Designing a minibinder against an ESAT-6-like protein

The target is an ESAT-6-like protein from Propionibacteriaceae.

Target sequence: MSDKSVDRAAMHKATQQIEAKHQQIHQLQTRLQGQMTDLASRWHGNASTAFQQGYGQFDTEFEKVKQGLDKIHTSLVETLREYGAREEENQATANQIAGLIG

Starting binder sequence: MKKEEEEKKEEEREKKVKNELIEELKPDLDRAVKLTYLDIFDDDDDDEDGVDASIRRRMKKKAKNAALELVKFFKKLIKLLKQ

This is the structural model for those sequences.
């Protein structure tokens, strides 16, 4: 059976990896958007319009994945915060009892 | 004070939350997979010459690689959260 501290460490590692990945894919998305804008200013016609539409479809779905990373990141952070709050409550109760006994 | 019962109850709660997080990831993995086969990547203009064709190919390659990397990333996250 997994240790509970291992599960919390895995969740913490996941939050860190999501933060790094989100930054990386956001920078890539911004770069691609700029390239598309630049290309569209210099390349015209039916082929250009078709490529812009295909890229727009990709960018729309890519944005949804990025938003999904934000959502799971929030869920992980909230889960870890709840675990920390419960641990603080348990520790405070234990300290209260220890203080009464000495 | 049945510390043992509270530990078991807490373990089940954490396992349930972990499984819920994994279930939240699956739609994102599915979307990342669908990104890898969007129509833009099926374009048959790969034998074209010219600066705009070269730029298009590089953009498509970067976008496809990002989608593939995201698929790997979501699979890694799910594996990390599973035991």
């Amino acid at each position: 059976m997994s240790d509970k501290s291992v599960d919390r460490a895995a969740m913490h590692k996941a939050t860190q990896q999501i933060e790094a990945k989100h930054q990386q894919i956001h920078q890539l998305q911004t770069r691609l958007q700029g390239q598309m804008t630049d290309l569209a200013s210099r390349w015209h016609g039916n082929a250009s319009t078709a490529f812009q539409q295909g890229y727009g479809q990709f960018d729309t779905e890519f944005e949804k994945v990025k938003q999904g990373l934000d959502k799971i990141h929030t869920s992980l952070v909230e889960t870890l915060r709840e675990y920390g709050a419960r641990e603080e409550e348990n520790q405070a109760t234990a300290n209260q009892i220890a203080g009464l006994i000495g | 004070m049945k510390k043992e019962e509270e530990e078991k109850k807490e373990e089940e709660r954490e396992k349930k939350v972990k499984n819920e997080l994994i279930e939240e990831l699956k739609p994102d993995l599915d979307r990342a997979v669908k990104l890898t086969y969007l129509d833009i990547f099926d374009d048959d203009d790969d034998d074209e010459d010219g600066v705009d064709a070269s730029i298009r190919r590089r953009m498509k390659k970067k976008a496809k690689n990002a989608a593939l990397e995201l698929v790997k990333f979501f699979k890694k996250l799910i594996k990390l959260l599973k035991q």

All structures and binding effects described here come from computation, not from measurement.

The first candidate changes the binder from K to F at position 62, A to S at 63 and E to H at 69, all in its second helix. K62 grazes target L28, L32 and Q35, A63 rests on target F58, and E69 forms a salt bridge with target K21. The modelled interface deteriorates sharply. The binder docks differently, with F62 on target V65 and G68, H69 hydrogen bonded to target E61, and S63 without a steady partner. The new aromatic ring may favor another arrangement.

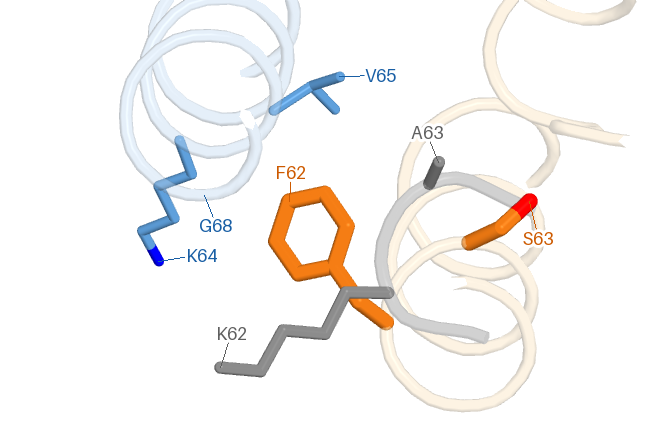
Binder K to F at 62 and A to S at 63 near target K64, V65 and G68, with old side chains gray, new ones orange and target residues blue. Dashes in these pictures mark polar contacts in a single prediction; the description keeps to bonds found in a majority of the models.

The next candidate substitutes R to W at position 13, L to V at 70 and L to N at 77. R13 lies near the like-charged target R86, L70 contacts target K21, I25, F62 and V65, and L77 contacts target A14 and I18. It comes out far behind in the prediction, with no reliable placement. Shortening one leucine and making another polar probably weakens the hydrophobic face.

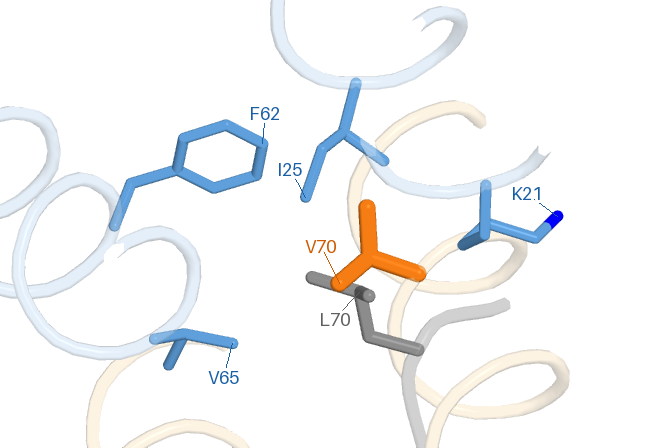
Binder L to V at 70, with target K21, I25, F62 and V65.

Another candidate combines R to K at position 13, D to Q at 52 and K to S at 76. R13 neighbors target R86, D52 lies against target L39 and W43, and K76 brushes target Q17. Computed binding goes up, making this the best design so far. Q52 keeps the same partners, K13 and S76 have no steady ones, and binder E69 loses its salt bridge. Removing a charge beside hydrophobic residues may help, as may easing repulsion from R86, but the effects cannot be separated.

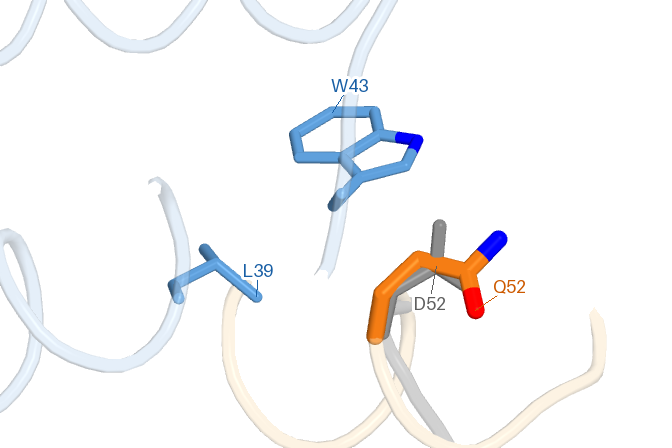
Binder D to Q at 52, with target L39 and W43.

On this new background come Q to D at position 52, F to N at 74 and L to H at 77. Q52 touches target L39 and W43, F74 target V65 and L69, and L77 target A14 and I18. The combination is predicted to be severely damaging, and no dependable complex emerges. D52 is compatible with docking in the starting design, so suspicion falls on the polar replacements at 74 and 77.

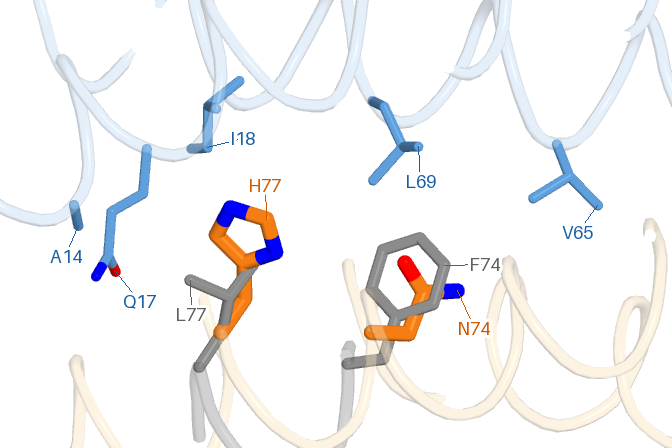
Binder L to H at 77 and F to N at 74, with target A14, Q17, I18, V65 and L69.

The following candidate carries L to A at position 35, A to L at 63 and F to L at 73. L35, in the first helix, contacts target F58, E61 and F62, A63 also meets F58, and F73 covers target Q17, I18 and K21. It scores far below the best design so far. The binder relocates: A35 makes a backbone hydrogen bond to target K21, L63 meets target V65 and L69, and L73 meets target Q57, F58 and E61. Shrinking two large side chains plausibly removes anchors for the original placement.

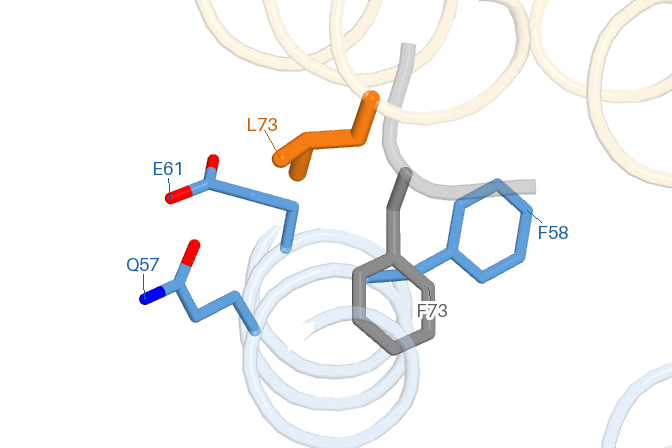
Binder F to L at 73, with target Q57, F58 and E61.

Next are E to D at position 14, A to M at 32 and L to K at 77. E14 contacts target K4 and Y83 and pairs with target R8, A32 skims target V65, and L77 sits on target A14 and I18. Computed binding drops steeply, leaving the placement uncertain. A charged lysine probably suits that nonpolar patch poorly, and methionine may crowd position 32.

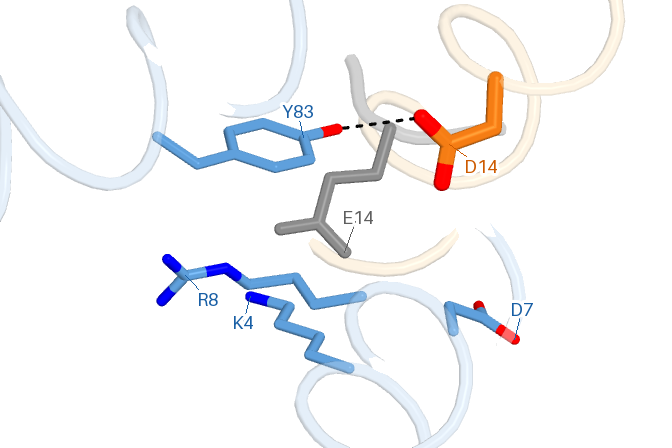
Binder E to D at 14, with target K4, D7, R8 and Y83.

A further candidate joins M to Y at position 59 with A to L at 63 and F to L at 73. M59 reaches target L32, Q35, M36, F51 and Y55, A63 target F58, and F73 target Q17, I18 and K21. The modelled interface deteriorates greatly. The binder shifts, bringing Y59 onto target M36, L39 and F51, L63 onto a broad patch around target Y55, and L73 onto target K21, Q24 and I25. Binder E10 loses its salt bridge to target R86. Added bulk at 59 and 63 may displace a helix less firmly held at 73.

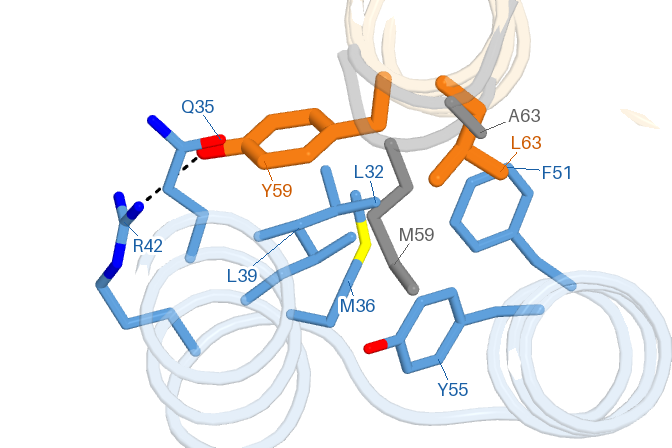
Binder M to Y at 59 and A to L at 63, with target L32, Q35, M36, L39, F51 and Y55.

Then come R to Q at position 56, A to L at 63 and L to I at 77. R56 lies on target W43 and F51, A63 on target F58, and L77 on target A14 and I18. The set is predicted to be tolerated, with no clear gain, and is not retained. Q56 keeps its partners, L63 adds target Y55 and I77 adds target Q17, while contacts with target L28 and L32 lapse. Isoleucine apparently preserves the size and character needed at 77. L63 alone seems unlikely to explain the earlier declines.

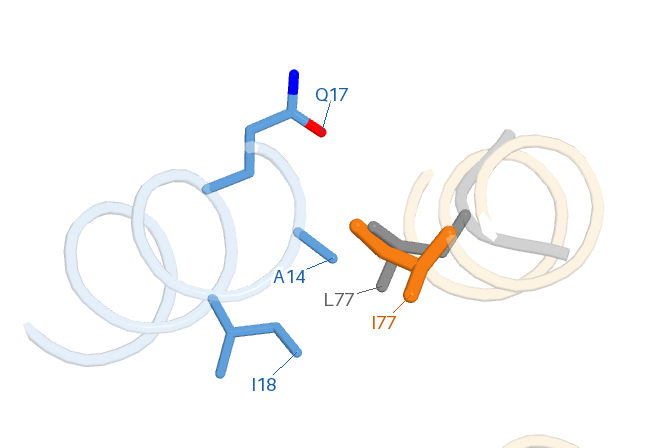
Binder L to I at 77, with target A14, Q17 and I18.

The next substitutions are E to S at position 10, K to D at 18 and L to R at 81. E10 and K18 form salt bridges with target R86 and D7, respectively, and L81 touches target M11. This candidate falls far behind in the prediction and has no convincing docking. Likely costs are the lost charge pairs, an acid facing target D7, and a charge replacing a hydrophobic contact.

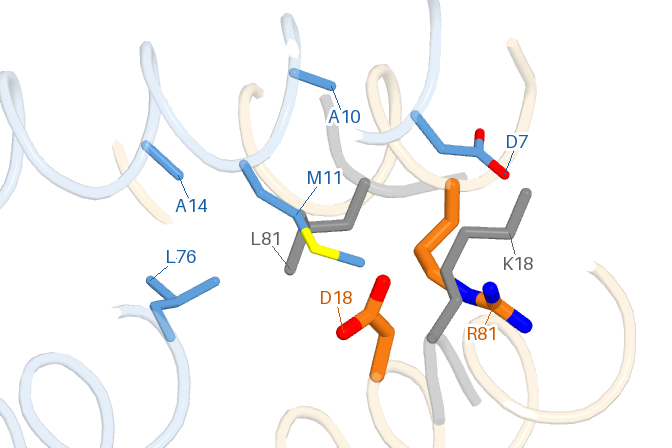
Binder L to R at 81 and K to D at 18, with target D7, A10, M11, A14 and L76.

Another candidate introduces L to Y at position 35, F to W at 41 and F to Y at 73. L35 and the loop residue F41 share target F58, while F73 contacts target Q17, I18 and K21. Computed binding goes down heavily, and the complex cannot be modelled with confidence. Each replacement is larger and adds a polar group, which may disturb close nonpolar packing.

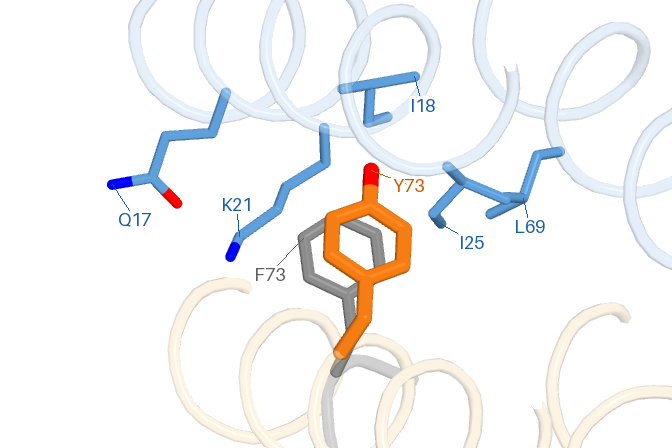
Binder F to Y at 73, with target Q17, I18, K21, I25 and L69.

Three leucines change next: L to M at position 35, L to A at 70 and L to P at 81. L35 contacts target F58, E61 and F62, L70 target K21, I25, F62 and V65, and L81 target M11. The prediction is much poorer, with no trustworthy placement. Alanine probably leaves a gap at 70, and proline may unravel the end of the helix.

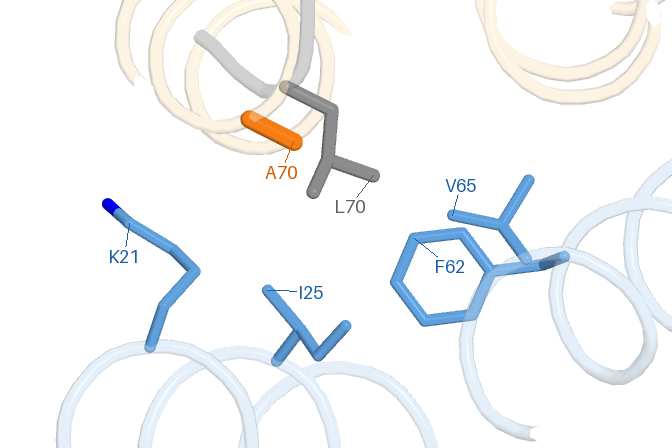
Binder L to A at 70, with target K21, I25, F62 and V65.

The following candidate has I to L at position 40, K to M at 62 and Q to V at 83. I40, in the loop, contacts target F51, G54 and Y55. K62 touches target L32 near the like-charged R31, and Q83 grazes target V6 and A10. It scores level with the best design so far, which stays in place. L40 additionally reaches target F58, M62 lies against target L28, R31 and L32, and V83 makes no lasting contact. Extra contacts need not bring a predicted gain.

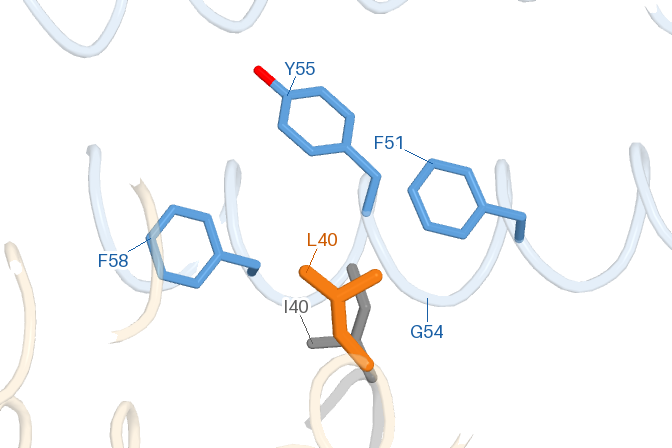
Binder I to L at 40, with target F51, G54, Y55 and F58.

In the first helix, a candidate makes V to I at position 17, L to P at 21 and D to N at 28. V17 contacts target T79, L21 target M11, I72, S75 and L76, and D28 target G68. The modelled interface deteriorates. The binder slips, I17 makes only glancing contact, and P21 retains just target I72. N28 hydrogen bonds to target E61, but binder E24 loses its bond to target S75. Proline, which lacks a backbone hydrogen bond donor, likely distorts the helix.

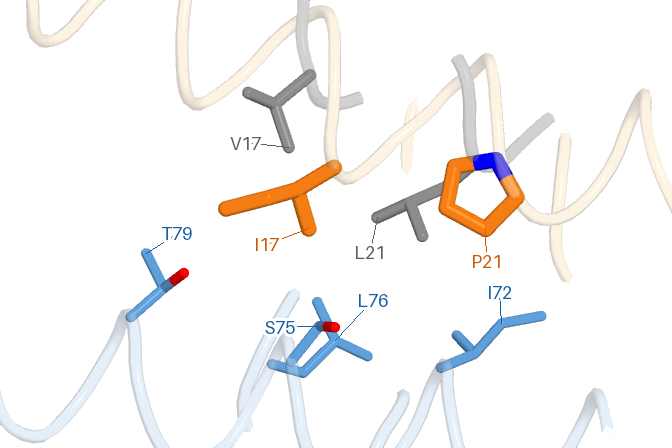
Binder L to P at 21 and V to I at 17, with target I72, S75, L76 and T79.

Next come D to E at position 28, A to S at 32 and R to M at 56. D28 rests on target G68, A32 skims target V65, and R56 contacts target W43 and F51. The combination is predicted to be advantageous and becomes the best design so far. All three positions keep their partners, and binder E69 regains its salt bridge with target K21, although L21 and E24 no longer touch target I72. Methionine may suit the two aromatic rings better than arginine does, but no candidate tests it alone.

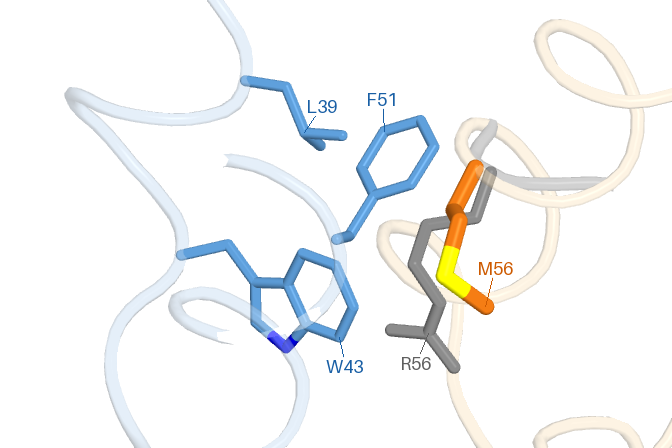
Binder R to M at 56, with target L39, W43 and F51.

From that design, a candidate substitutes F to Q at position 41, F to L at 73 and L to F at 77. F41 contacts target F58, F73 target Q17, I18 and K21, and L77 target A14 and I18. It scores far lower in the prediction, without a credible bound arrangement. Two aromatic contacts are given up, and exchanging large and smaller side chains between 73 and 77 may not reproduce the same shape.

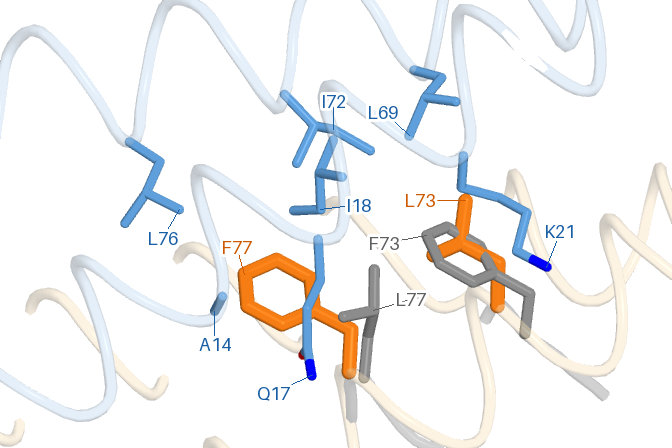
Binder L to F at 77 and F to L at 73, with target A14, Q17, I18, K21 and L69.

Another combines E to Q at position 24, F to H at 41 and F to Y at 73. E24 hydrogen bonds to target S75, F41 contacts target F58, and F73 covers target Q17, I18 and K21. Computed binding falls sharply. Q24 now touches target I72, H41 turns to target F51, and Y73 hydrogen bonds to the target backbone at Q17 and I18. Binder L21 loses target M11 and S75, and E69 loses its salt bridge. The new hydrogen bonds apparently cannot offset these losses.

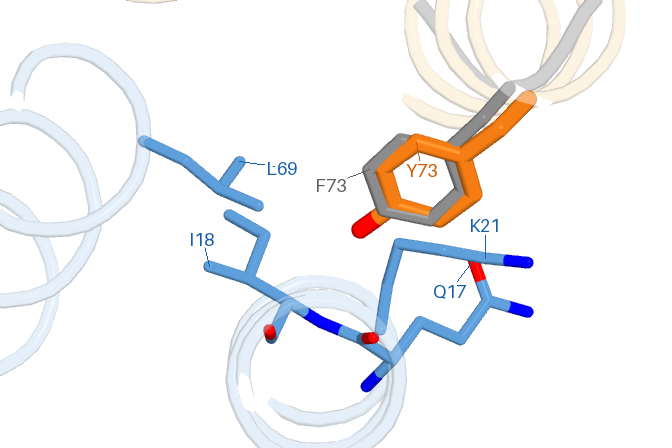
Binder F to Y at 73, with target Q17, I18, K21 and L69.

The best design overall carries K13, E28, S32, Q52, M56 and S76. It comes out ahead of the start in the prediction, with a confidently modelled interface.

Final binder sequence: MKKEEEEKKEEEKEKKVKNELIEELKPELDRSVKLTYLDIFDDDDDDEDGVQASIMRRMKKKAKNAALELVKFFKSLIKLLKQ

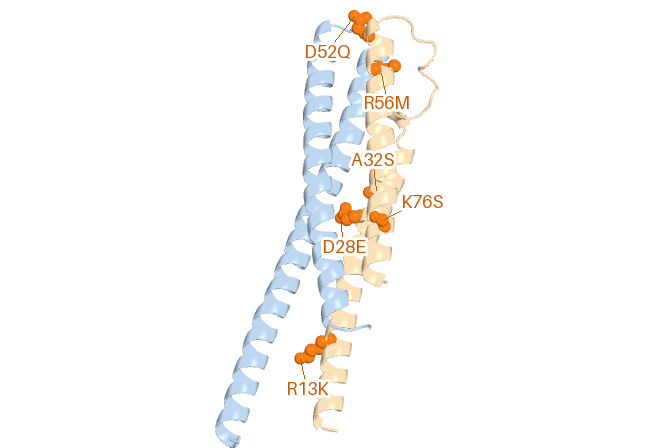
The final complex, with the target pale blue, the binder pale orange and side chains that differ from the start as orange spheres.

The predictions favor two intact helices presenting a well-fitted hydrophobic face to this target. Binder L70, F73, F74 and L77 cover target A14, I18, I25, V65 and L69. Binder L21 and L81 meet target M11, L35 and F41 meet target F58, and M59 lies among target L32, M36 and F51. Position 77 appears to need leucine or isoleucine, and every candidate altering 35, 41, 70 or 73 fares much worse, although always with other substitutions present.

Beside target L39, W43 and F51, the preferred designs have uncharged Q52 and M56. They also retain binder E10, K18 and E69 opposite target R86, D7 and K21, and E24 beside target S75. Positions 40 and 63 appear to accept leucine. The predictions argue against helical prolines, polar or charged replacements on the hydrophobic face, and resizing its main side chains.